The target is VapC, a bacterial ribonuclease that serves as the toxin of a toxin–antitoxin pair. The site is a largely helical surface with a few loop residues, and the binder is an antibody Fv made of VH and VL chains.

Target sequence: MSHCVLDCSAALSWVLPGESDAATDALLDTVAAAGAVAPALWPFEVANVLLMAERRGRIMPAERQQALVLLGELQIHIDGQAVARAWTDTLALAQVHRLTVYDASYLELAVRLGLPLASRDMELRSAASACGVSLSI

Starting design: VH: QVQLVQSGAEVKKPGASVKVSCKAFGYTSRLDYIHWVRQAPGQGLEWVGWIIPRIGLTRYAQKFQGRVTMTRDTSISTAYMELSRLRSDDTAVYYCARTDLFFSPKMDSWGQGTMVTVSS VL: DIQMTQSPSSVSASVGDRVTIACQASQYIGSNLNWYQQRPGKAPQLLIYAATRLESGVPSRFSGSGSGTDFTLTINSLQPEDFATYYCQQFKLSDYTFGGGTKLEIK

Numbering runs sequentially along each chain and follows no antibody convention. All structures and effects on binding here are computed, not measured.

## Design 1: VH S104K

Should we consider VH S104K a downgrade from the starting design?

Prediction: Yes, a large downgrade. VH Ser104, in CDR-H3, only grazes target Ala62 and Glu63, and with lysine the complex cannot be modelled reliably. A long side chain may not fit here, despite the nearby negative charge.

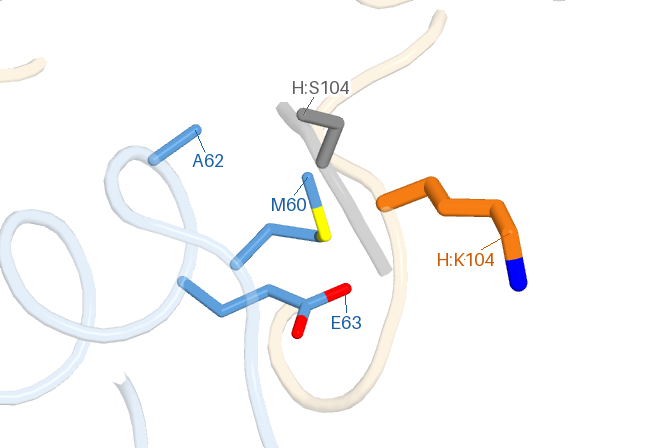
VH S104K near target Met60, Ala62 and Glu63, with the old side chain gray, the new one orange and target residues blue. Dashes in these pictures mark polar contacts in a single prediction; a bond that most other predictions lack is treated as absent in the text.

## Design 2: VH L57Y

What verdict would you give VH L57Y for binding the target?

Prediction: Unfavourable; modelled binding falls sharply. VH Leu57, in CDR-H2, rests against target Glu73. The tyrosine variant has no dependable placement, perhaps because the ring is too bulky.

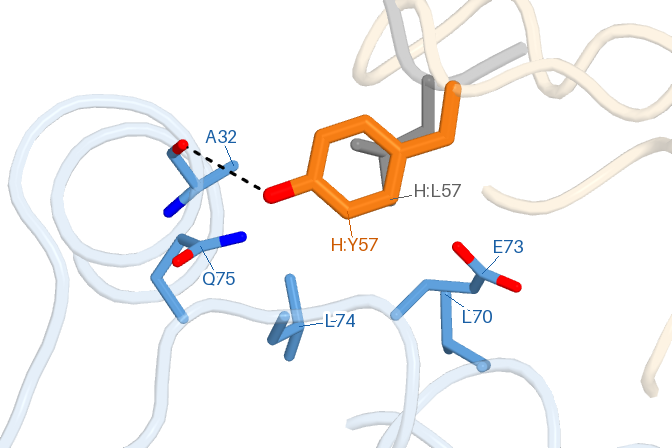
VH L57Y near target Ala32, Leu70, Glu73 and Leu74.

## Design 3: VH R54H+R59N+S104T

Is complex formation favoured or disfavoured by VH R54H+R59N+S104T?

Prediction: Strongly disfavoured. In CDR-H2, VH Arg54 and Arg59 form salt bridges with target Asp29 and Glu73, respectively. Losing those charges could explain why no convincing complex emerges, but the branched threonine at VH 104 may contribute too.

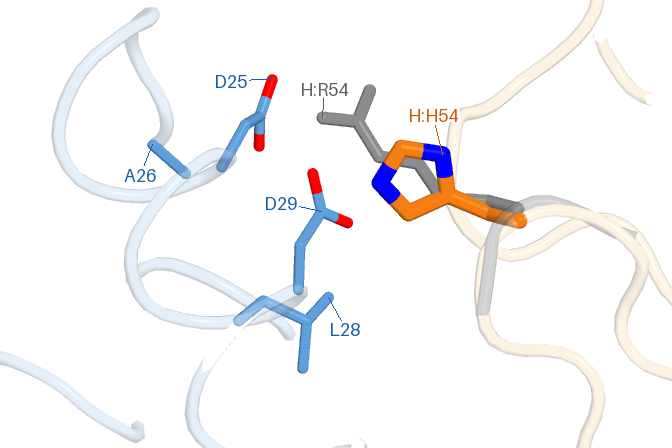
VH R54H, with the variant overlaid on the earlier design's pose, near target Asp25, Leu28 and Asp29.

## Design 4: VL N32L

Is VL N32L a downgrade from the running best, still the starting design?

Prediction: No, an upgrade. VL Asn32, in CDR-L1, hydrogen-bonds to target Gln65, whereas leucine packs against both Ala62 and Gln65, suggesting that this patch suits a nonpolar partner. The backbone hydrogen bond to target Gln65 passes from VL Phe91 to VL Lys92, and VL Ser94 gains a bond to target Glu73. The swap is kept.

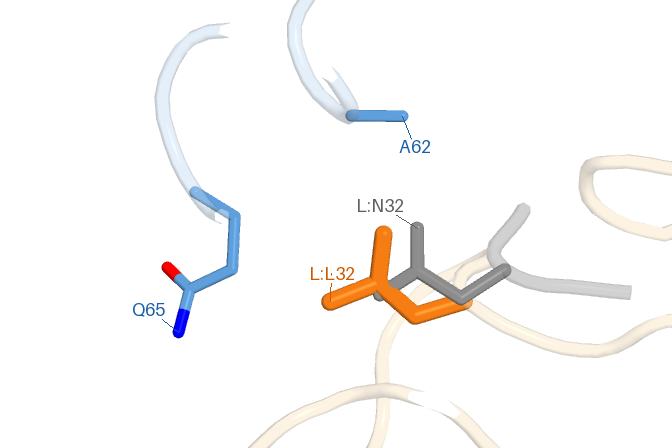
VL N32L beside target Ala62 and Gln65.

## Design 5: VH R54K

How would you judge VH R54K for binding?

Prediction: Unfavourable; expected binding drops steeply. VH Arg54 lies against target Asp25 and pairs with Asp29. Lysine keeps the charge yet yields no reliable complex, so arginine's reach or its broad hydrogen-bonding tip probably matters.

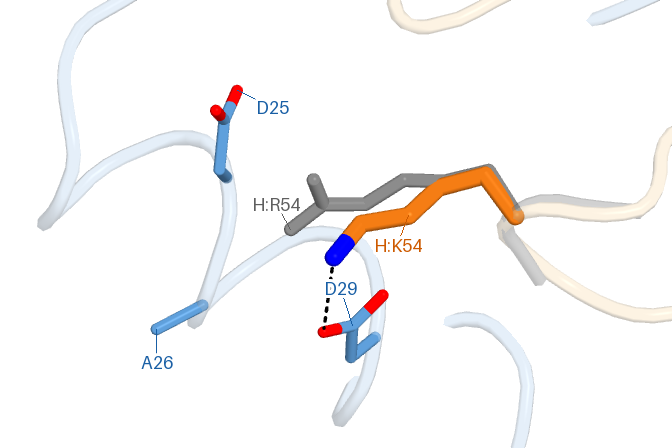
VH R54K near target Asp25, Ala26 and Asp29.

## Design 6: VH L57I

Does VH L57I favour or disfavour complex formation?

Prediction: Neither; formation is about the same. Isoleucine meets target Glu73 as leucine does, consistent with their similar size and nonpolar character. The running best keeps leucine.

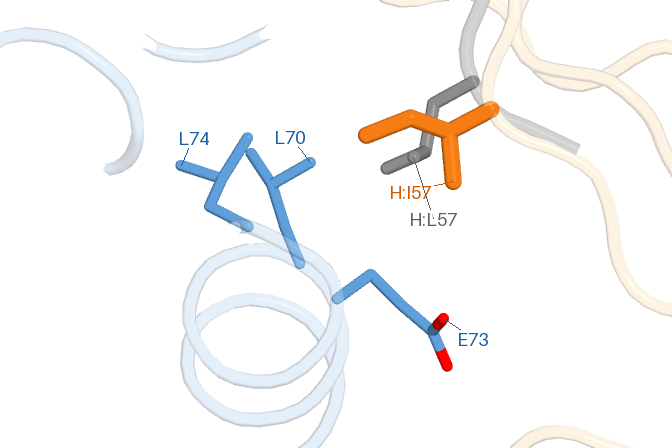
VH L57I near target Leu70, Glu73 and Leu74.

## Design 7: VH F103S

Would you call VH F103S a downgrade from the running best?

Prediction: No, an upgrade, and it carries forward. VH Phe103, in CDR-H3, only brushes target Glu63, and serine brushes Glu63 and Gln66. These faint contacts do not explain the gain.

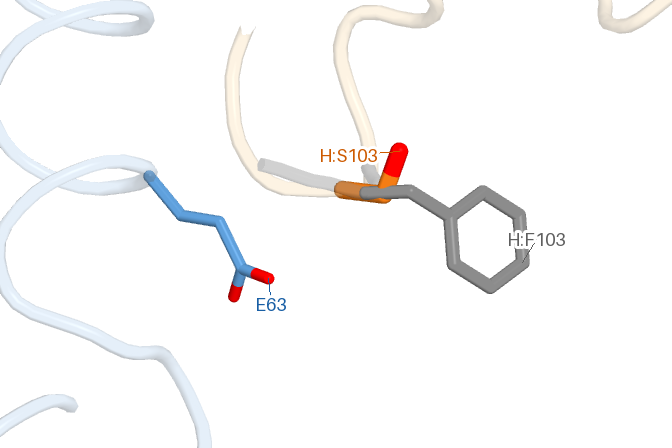
VH F103S beside target Glu63.

## Design 8: VH P105A

What is your verdict on VH P105A?

Prediction: Favourable; computed binding goes up. VH Pro105 sits against target Ala62 and Gln66. Alanine keeps only the Gln66 contact, while VL Tyr96 gains a hydrogen bond to that same residue. Removing proline's rigid ring may let CDR-H3 and its neighbours settle better. The swap joins the running best.

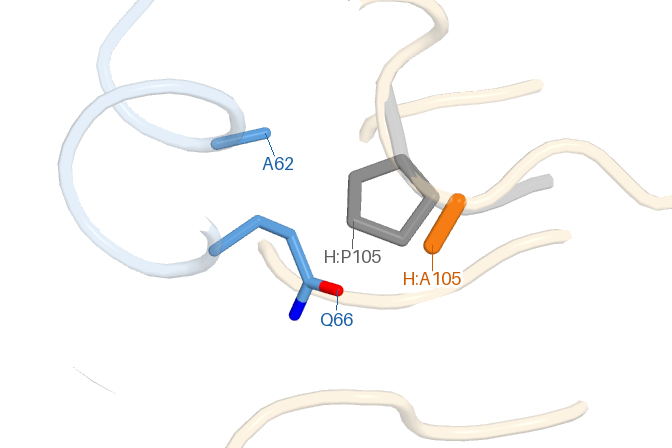
VH P105A beside target Ala62 and Gln66.

## Design 9: VH L57F+F102P, VL R53Y

Is complex formation favoured or disfavoured by VH L57F+F102P with VL R53Y?

Prediction: Heavily disfavoured. In the running best, VH Leu57 meets target Glu73, VH Phe102 covers target Val15, Leu16 and Pro17, and VL Arg53 leans on target Met60. The variant cannot be placed with confidence. Proline may uncover the hydrophobic patch, and a ring at VH 57 recalls design 2, but no single swap can be blamed.

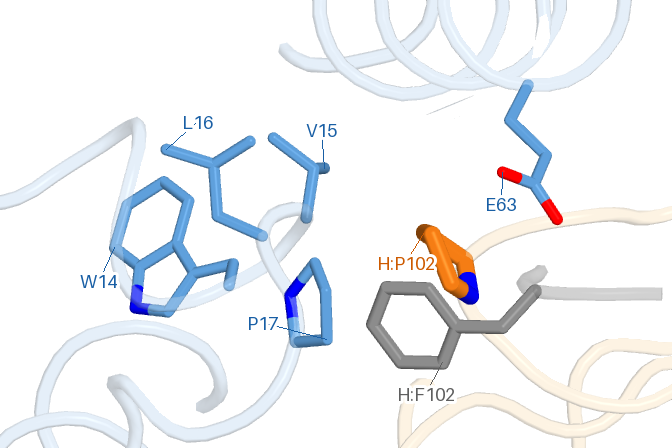
VH F102P near target Trp14, Val15, Leu16, Pro17 and Glu63.

## Design 10: VL K92L

Should VL K92L count as a downgrade from the running best?

Prediction: Yes, a downgrade. At this CDR-L3 position, lysine and leucine both make a backbone hydrogen bond to target Gln65, so the contacts leave the loss unexplained.

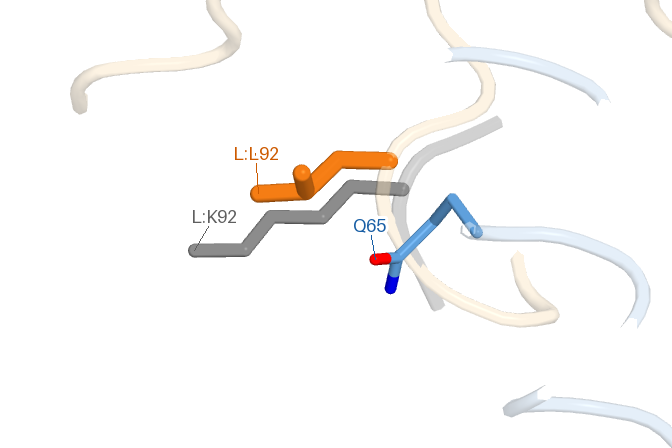
VL K92L beside target Gln65.

## Design 11: VH R30G+S104G, VL F91H

What verdict would you give VH R30G+S104G with VL F91H?

Prediction: Unfavourable; modelled binding goes down. VH Arg30, in CDR-H1, forms a salt bridge with target Asp25 and hydrogen-bonds to Ser20 and the Trp14 backbone, while VH Ser104 now bonds to target Glu63. The glycines lose these bonds. VL His91 still meets target Ala62 but lacks phenylalanine's backbone bond to Gln66.

Nearby, VH Trp50 and VL Ser94 lose contacts with target Glu73, and VL Tyr96 loses its bond to target Gln66. New contacts from VH Arg54 to the target Asp25 backbone and from VL Tyr49 to target Met60 apparently do not compensate. Each swap's share is unknown.

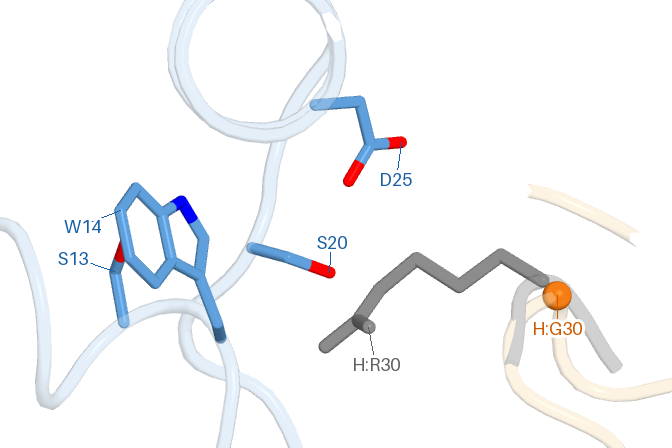
VH R30G near target Ser13, Trp14, Ser20 and Asp25.

## Design 12: VH L57I, VL F91H+D95I

Does VH L57I with VL F91H+D95I favour or disfavour the complex?

Prediction: Favoured, and all three swaps are kept. VH Ile57 still meets target Glu73. VL His91 only skims target Ala62 and loses the backbone bond to Gln66, while VL 95 makes no lasting target contact as either residue.

Elsewhere, backbone hydrogen bonds form from VH Ser104 to target Glu63 and from VL Leu93, in place of Lys92, to target Gln65. VL Leu32 reaches target Pro61, while VH Trp50 and Ala105 lose their packing. The gain may come from this rearrangement. L57I was neutral in design 6, which hints at the VL pair without isolating either swap.

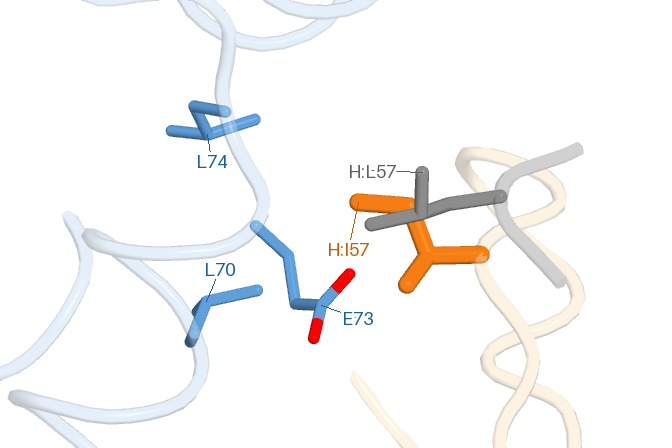
VH L57I near target Leu70, Glu73 and Leu74.

## Design 13: VH L101F

Is VH L101F a step down from the running best?

Prediction: No, essentially a lateral move. VH Leu101, in CDR-H3, packs against target Val15, Gln66 and Leu70 and makes a backbone bond to Gln66. Phenylalanine keeps these and adds target Ala67, while VH Arg30 regains target Trp14 and Ser20. Extra contacts need not improve a design, and leucine stays.

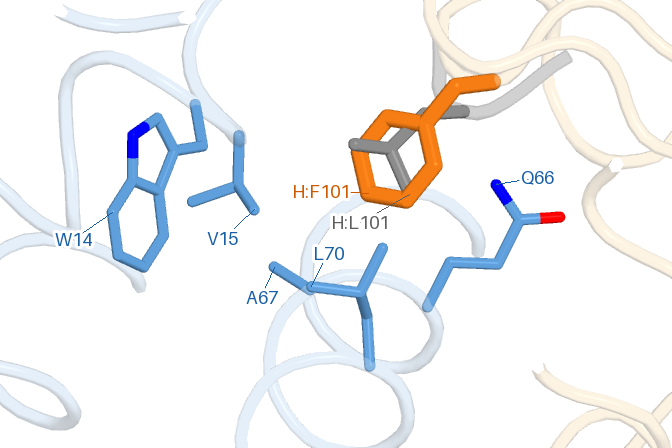
VH L101F near target Trp14, Val15, Gln66, Ala67 and Leu70.

## Design 14: VL R53W

How would you rate VL R53W for binding?

Prediction: Neutral; expected binding is flat. Either side chain at this CDR-L2 position lies against target Met60, suggesting that charge matters little here. VH Arg30 gains a hydrogen bond to target Ser20 without evident benefit, and the swap is not kept.

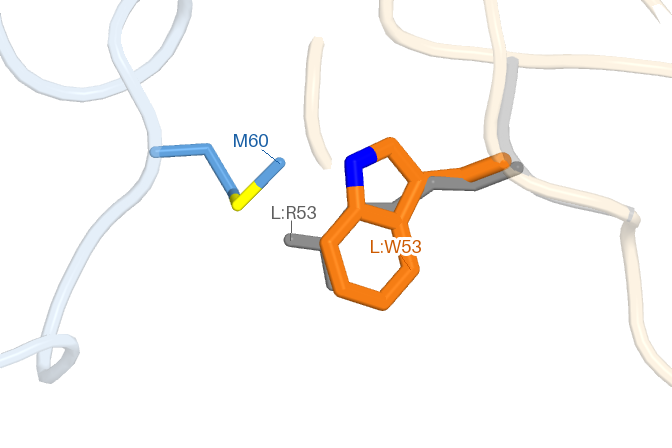
VL R53W beside target Met60.

## What this target wants

Design 12 is the overall best, predicted to be far better than the start. It carries VH L57I+F103S+P105A and VL N32L+F91H+D95I.

Final design: VH: QVQLVQSGAEVKKPGASVKVSCKAFGYTSRLDYIHWVRQAPGQGLEWVGWIIPRIGITRYAQKFQGRVTMTRDTSISTAYMELSRLRSDDTAVYYCARTDLFSSAKMDSWGQGTMVTVSS VL: DIQMTQSPSSVSASVGDRVTIACQASQYIGSLLNWYQQRPGKAPQLLIYAATRLESGVPSRFSGSGSGTDFTLTINSLQPEDFATYYCQQHKLSIYTFGGGTKLEIK

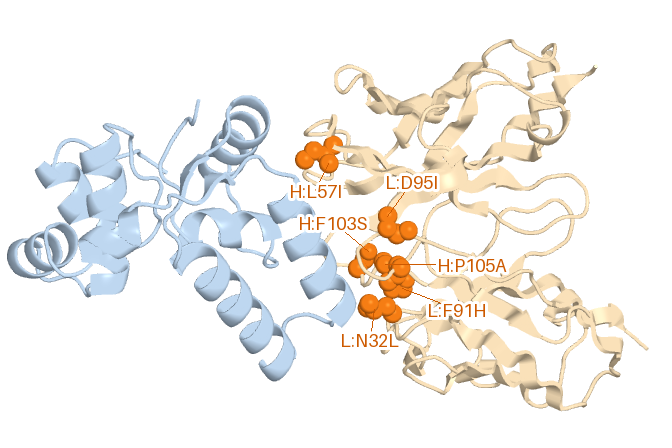
The whole final complex, with the target pale blue, the binder pale orange and side chains that differ from the start as orange spheres.

The predictions favour arginines facing the target's acids: VH Arg30 at Asp25, VH Arg54 at Asp29 and VH Arg59 at Glu73, though only Arg54 was tested alone. Nonpolar packing comes from VH Leu31 and Ile55 around target Leu28, VH Leu101 and Phe102 around target Val15, and VL Leu32 at target Pro61 and Ala62. VH Ser104 and VL Leu93 add hydrogen bonds to target Glu63 and Gln65.

They also favour leucine or isoleucine at VH 57 and small residues at VH 103 to 105. They argue against lysine at VH 54 or 104, tyrosine at VH 57 and leucine at VL 92, while larger aromatics at VH 101 and VL 53 bring no predicted gain.